User: The target is a winged helix-turn-helix transcriptional regulator from Caulobacter: MSISRELATPAAPTETAFPEAAATCPVERAIWIIGGRWKLLVIRALMLGGPQRYNDILRAIPQISAKELTRNLRELETAGLVAREAADPADRLAYGLTDLGASLHPAFKLLGEFGQALARPRAAASTGERD

The starting design is a nanobody: QVQLQESGGGLVQAGGSLRLSCAASRSDYRLNLVNWYRQPPGMQRELVATIVPKDYTDYADSVKGRFTISRDRARNTVYLQMNSLKPEDTGVYYCNAYLRGRRTGPWGEYWGQGTQVTVSS

Co-folded model of the target and the binder:
Amino acid sequence: MSISRELATPAAPTETAFPEAAATCPVERAIWIIGGRWKLLVIRALMLGGPQRYNDILRAIPQISAKELTRNLRELETAGLVAREAADPADRLAYGLTDLGASLHPAFKLLGEFGQALARPRAAASTGERD
Amino acid sequence: QVQLQESGGGLVQAGGSLRLSCAASRSDYRLNLVNWYRQPPGMQRELVATIVPKDYTDYADSVKGRFTISRDRARNTVYLQMNSLKPEDTGVYYCNAYLRGRRTGPWGEYWGQGTQVTVSS
């Protein structure tokens, strides 16, 4: 017995979501889609700032190259996590999170808690203040 | 240069309600991901509620069903509606956001000055 999803219904008529290798594990499926440093950083930038134009995202992630940003935005669009949308009255297009993309917020909250835990052991055992 | 400013705190009897507001001091700094924290007397600051783009919300278990976070995009303001207040809700409430002006690089983390909420029994 299974419970139907209450929030998201895929728009795709065929339900072709993901490489077959990850179809059996939801966590693995997520990793295949959002894995890698850049995709998570792009999603975070859009989570923090809402819809943004290409160059605004590029500035928000100083280490990313334009080539990588373009590739990762395209992949995130294909995955249904990011979409182009009008961001201002001038009809200029921006990238924003879809409803599915925004639903990642709880995962980012937990990742943030983990990131704090990683810094806390170093702060408690400090290795930066020895001279 | 930009600051977050909370308002709406005060003294209220248990069971009462308050609405806190958080606004950025400059209109070109948009409130998108905003947290409310609180610091009870003598305790550490704790996360109370979050709102993110597409108006997804998340709440601490201790306030679920009683507190509602919301956003007014036209006023660039985030609210925390606090109902059915309990003495345990007493503390200083802070808004926290990641802000970036146009073309200014990475996001900075900002905190407001805090607003006192006191719930009397």

How does it sit?

Reply: Its CDR1 and CDR3 loops cover target M47, L48 and G49, at a helix end. CDR2 lies along the target helix bearing A102, H105 and K109. Numbering is sequential along each chain, rather than by an antibody scheme. Every structure and binding outcome here is computed, not measured.

User: Binder Y98 in CDR3 rests on target L48, while binder P106 has no steady contact. What do Y98V and P106V do?

Reply: Together they are predicted to diminish binding greatly, leaving no reliable pose. Valine may be too short to cover L48, though the effects can't be separated.

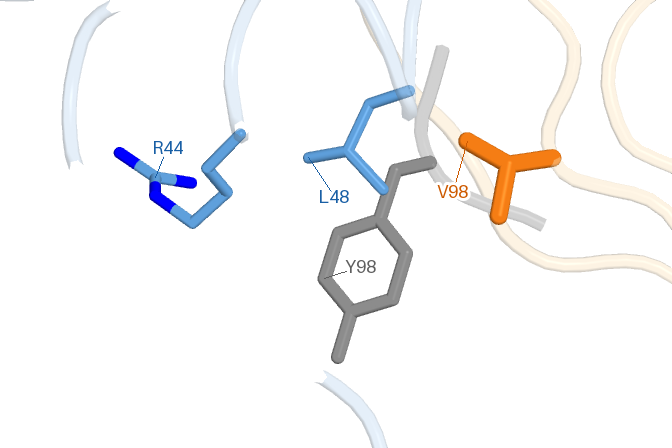
Y98V near target R44 and L48, with the old side chain gray, the new one orange and target residues blue. Throughout, dashed lines are the polar contacts of just the one model drawn; the text counts only contacts that most of the models share.

User: Binder K54 in CDR2 touches target A102. How about K54N?

Reply: It is predicted to be neutral, so it isn't kept. Asparagine hydrogen-bonds to target D99 and the T98 backbone, but binder L33 loses contact with target M47, perhaps offsetting the gain.

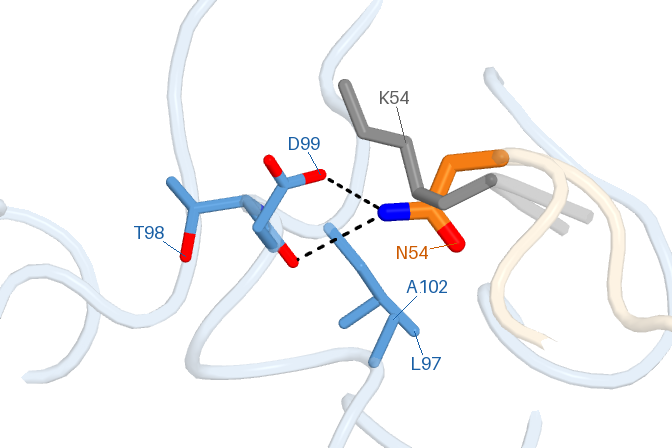
K54N near target T98, D99 and A102.

User: Binder D58 in CDR2 forms a salt bridge with target K109. And D58N?

Reply: The variant is predicted to bind worse, and its placement is uncertain. Asparagine has a similar shape but no charge, so the lost attraction probably matters.

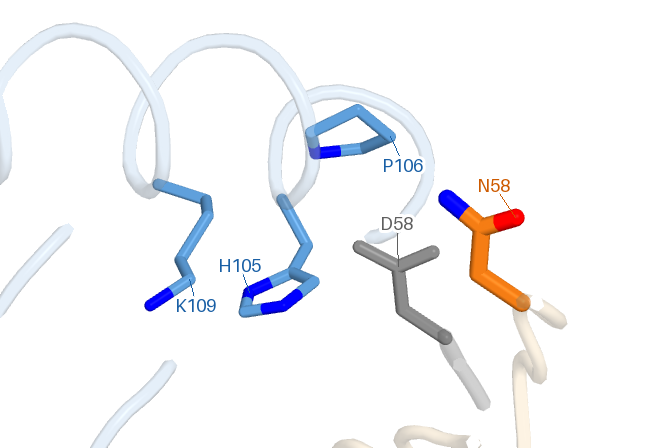
D58N near target H105, P106 and K109.

User: Binder L33 in CDR1 sits against target M47 and L48. What about L33Y?

Reply: Predicted binding is about unchanged, and leucine stays. Tyrosine keeps both contacts and hydrogen-bonds to target H105, so a ring seems to fit without adding much.

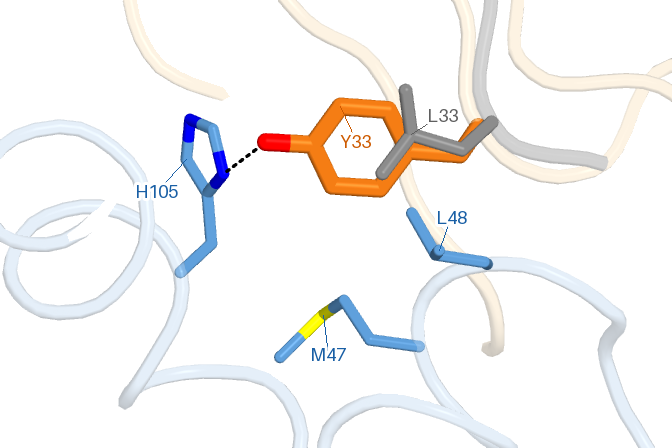
L33Y near target M47, L48 and H105.

User: What does P106G do, at that CDR3 position with no steady contact?

Reply: It is predicted to boost binding, giving a new best design so far. Glycine makes no steady contact either, but binder R100 gains hydrogen bonds to the target's G49 and P51 backbone, and binder W107 reaches target A45. A more flexible loop may let them settle.

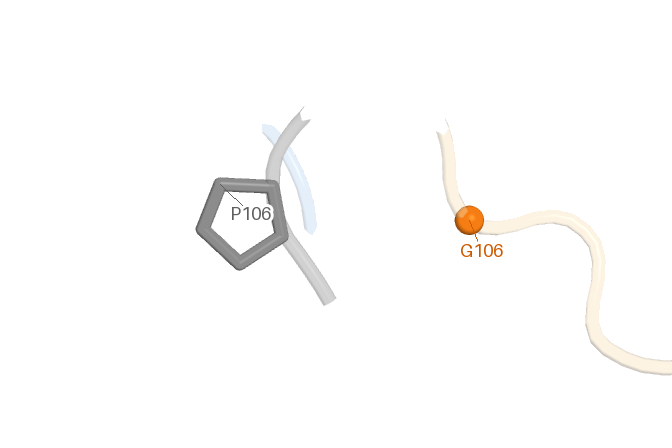
P106G, with the old binder laid onto the new pose and no target residue close enough to draw.

User: Binder V52 in CDR2 touches target M47 and H105, and binder D58 now only grazes target H105 and P106. What about V52Q with D58Y?

Reply: The pair is predicted to be strongly deleterious, with no dependable pose. Glutamine may be too long and polar beside M47, and tyrosine replaces a charge with bulk. Either could be responsible.

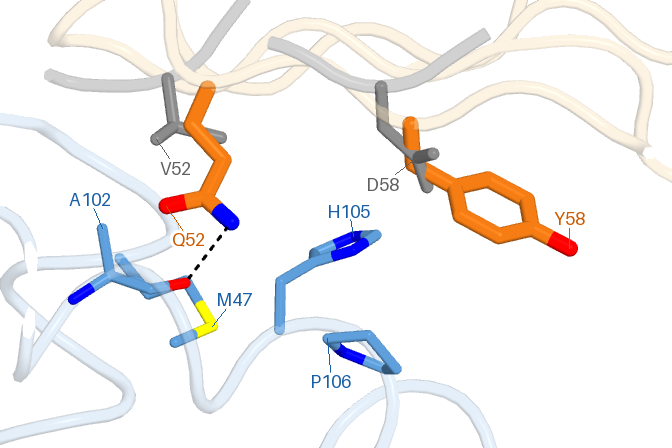
V52Q and D58Y near target M47, A102, H105 and P106.

User: Binder K54 now lies against target T98 and D99, and binder Y98 against target L48. How do K54M and Y98H fare?

Reply: This variant is predicted to bind far worse and isn't convincingly placed. Methionine offers D99 no polar partner, and histidine gives L48 a smaller, more polar ring, but the trial isolates neither.

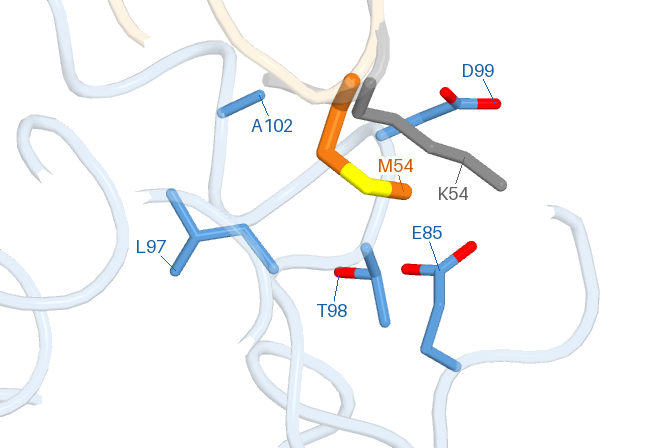
K54M near target T98, D99 and A102, with the variant laid onto the earlier design's pose.

User: Binder R100 in CDR3 hydrogen-bonds to the target's G49 and P51 backbone and pairs with target D91. And R100Y?

Reply: It is predicted to diminish binding sharply, and no trustworthy pose emerges. A rigid ring probably can't reproduce the polar contacts of a flexible side chain.

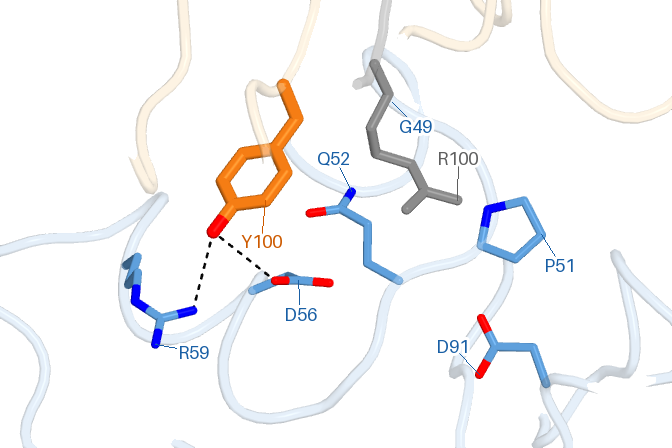
R100Y near target G49, P51 and D91.

User: What about V52I, where the binder's valine meets target M47 and H105?

Reply: It is predicted to bind much worse, with the pose left unresolved. Isoleucine adds just one carbon, which suggests a tightly limited space.

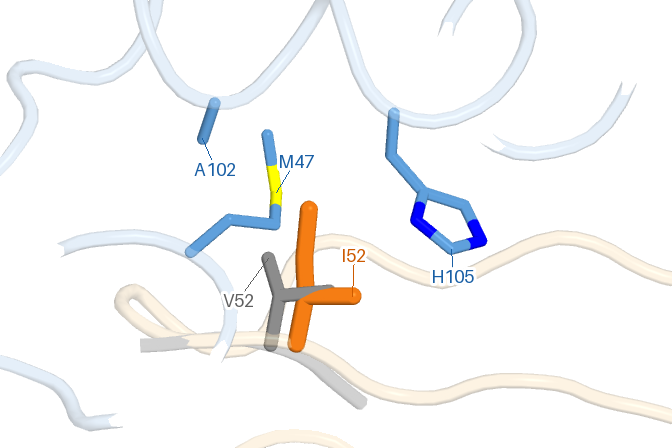
V52I near target M47, A102 and H105.

User: Binder L33 covers target M47 and L48, and binder Y98 shares L48. What happens with L33V and Y98M?

Reply: They are predicted to be highly deleterious together, giving no credible pose. Both stay hydrophobic but shrink, possibly leaving L48 poorly covered. Their shares are unknown.

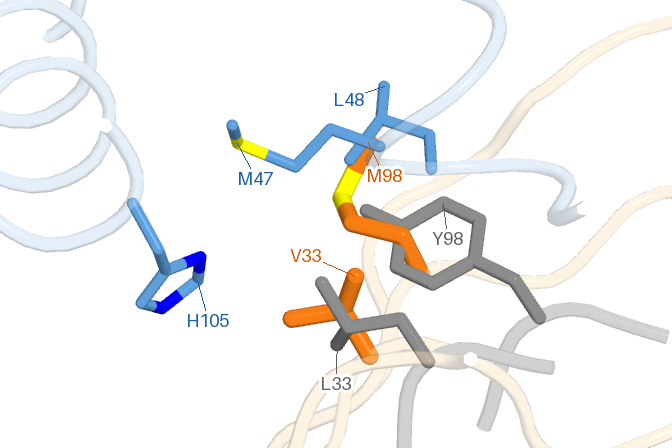
L33V and Y98M near target M47, L48 and H105.

User: Binder Y56 in CDR2 lies on target A102, S103 and P106. How does Y56W do?

Reply: It is predicted to diminish binding. Tryptophan trades A102 for H105, and binder K54 loses target D99. Binder R100 gains a hydrogen bond to target Q52 but loses those to the target backbone. The larger ring may shift the whole nanobody.

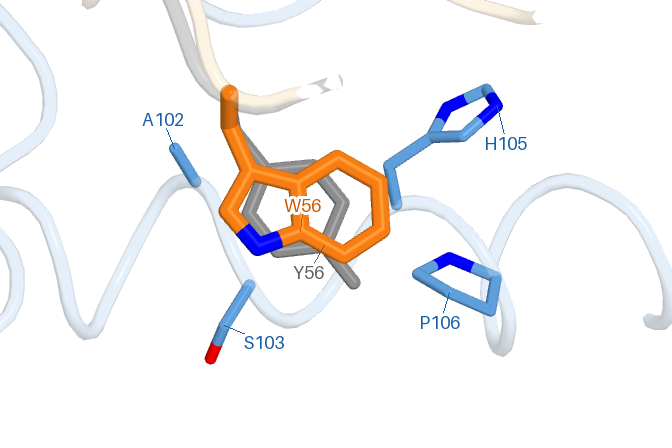
Y56W near target A102, S103, H105 and P106.

User: Binder W107 in CDR3 touches target A45, L48 and G49. And W107V?

Reply: It is predicted to be beneficial and joins P106G in the best design so far. Valine touches only G49, so contacts alone don't explain the gain. Perhaps tryptophan crowds the helix end.

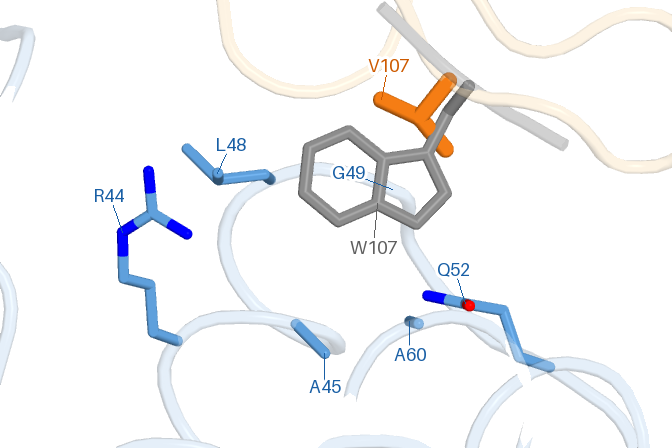
W107V near target A45, L48 and G49.

User: Binder K54 touches target T98, D99 and A102, while binder G106 has no steady contact. What about K54N with G106P?

Reply: The pair is predicted to boost binding, and both enter the best design so far. N54 again hydrogen-bonds to target D99 and the T98 backbone, while the restored proline has no steady contact. Binder L33 gains a backbone-to-backbone hydrogen bond with target L48. Binder R100 swaps its hydrogen bond to target G49 for packing there and forms a salt bridge with target D56.

Neither mutation can take the credit alone. K54N was predicted to be neutral earlier, and glycine was favored over proline, so their effects may depend on each other or on V107.

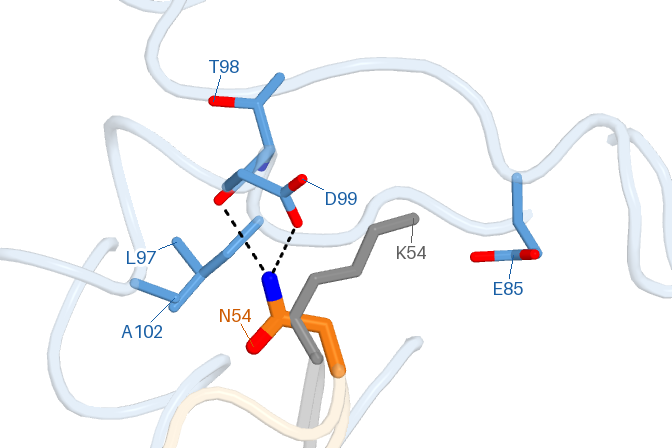
K54N near target T98, D99 and A102.

User: What does Y98I alone do, where the binder's tyrosine meets target L48?

Reply: It is predicted to bind far worse. Isoleucine still touches L48, but binder N32 loses its hydrogen bond to the target's G49 backbone, binder R100 leaves G49, and binder T104 loses its hydrogen bond to target D56. Tyrosine's broad ring probably positions the surrounding loops, consistent with every replacement tried here.

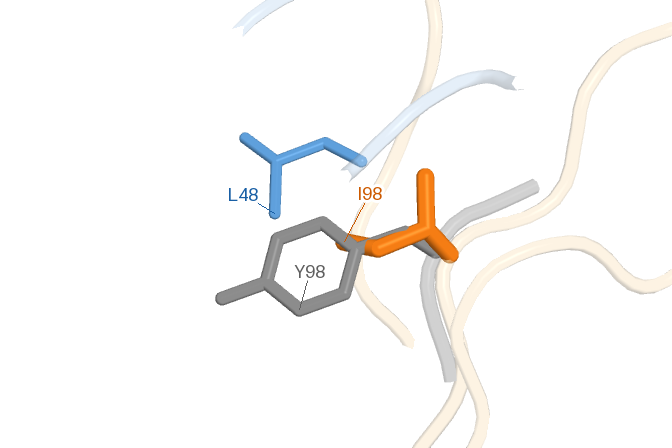
Y98I near target L48.

User: Binder T104 in CDR3 hydrogen-bonds to target D56. How about T104S?

Reply: It is predicted to be neutral, and threonine stays. Serine keeps the bond, so the methyl group seems dispensable.

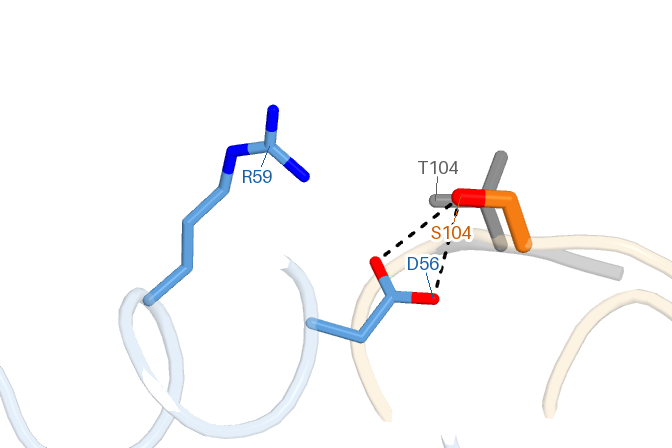
T104S near target D56 and R59.

User: Binder P53 in CDR2 nestles against target M47 and G50. And P53I?

Reply: It is predicted to be strongly deleterious. Isoleucine only brushes G50, binder L33 loses target M47 and its backbone bond to L48, and binder R100 leaves target G49. Proline's compact ring likely shapes the loop for a close approach.

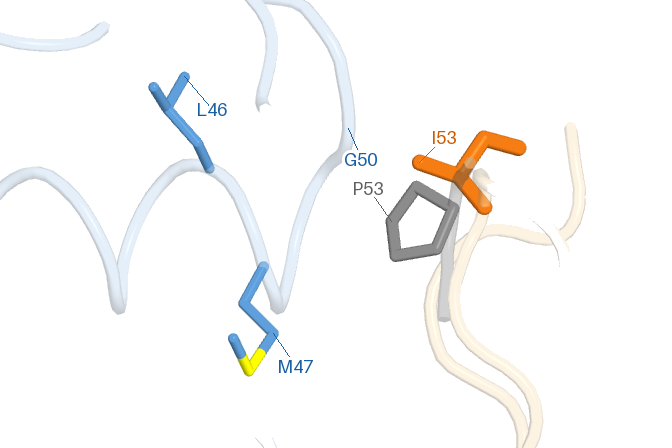
P53I near target L46, M47 and G50.

User: Binder Y56 touches target A102, S103, H105 and P106. Binder R100 touches target G49 and Q52 and pairs with D56. What do Y56F and R100Q do?

Reply: Predicted binding stays about the same, so neither is kept. Phenylalanine lies on target D99 and S103, and glutamine hydrogen-bonds to target D56. The hydroxyl and the charge may both be dispensable, though opposing effects could cancel.

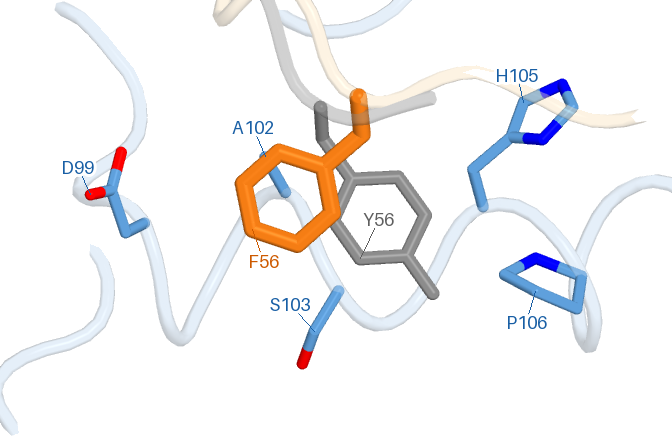
Y56F near target D99, A102, S103, H105 and P106.

User: Which design comes out best overall?

Reply: The one carrying K54N and W107V, with position 106 back to proline: QVQLQESGGGLVQAGGSLRLSCAASRSDYRLNLVNWYRQPPGMQRELVATIVPNDYTDYADSVKGRFTISRDRARNTVYLQMNSLKPEDTGVYYCNAYLRGRRTGPVGEYWGQGTQVTVSS

It is predicted to bind far better than the start, with moderate confidence in the modelled interface.

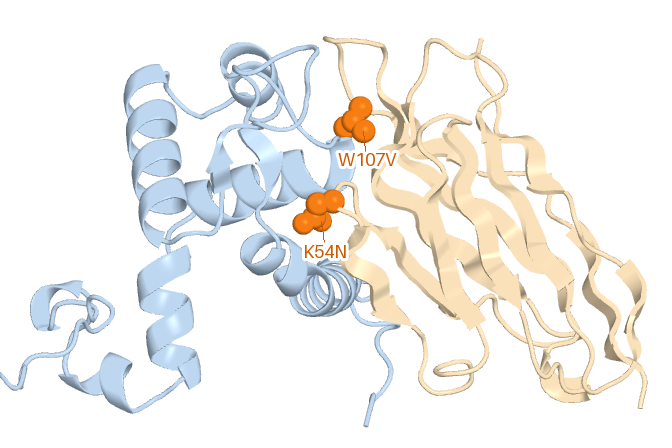
The final complex, with the target pale blue, the binder pale orange and side chains differing from the start as orange spheres.

User: What does this target want from a binder?

Reply: The predictions favor a close fit around target M47 to G50. Binder V52 and P53 supply compact side chains, Y98 a broad ring against L48, and N32 a hydrogen bond to the G49 backbone. Position 33 accepts leucine or tyrosine, and 107 favors valine over tryptophan.

Around that core, they favor an acidic binder residue at 58 facing target K109 and a single aromatic ring at 56. Asparagine at 54 suits target T98 and D99, though its predicted benefit appears only in combination. Target D56 is served by a flexible polar side chain at binder position 100 and a small hydroxyl-bearing one at 104. Glycine or proline can suit 106, depending on context.

The predictions argue against enlarging binder V52, replacing P53 or Y98, neutralizing D58, or placing tryptophan at 56 or tyrosine at 100.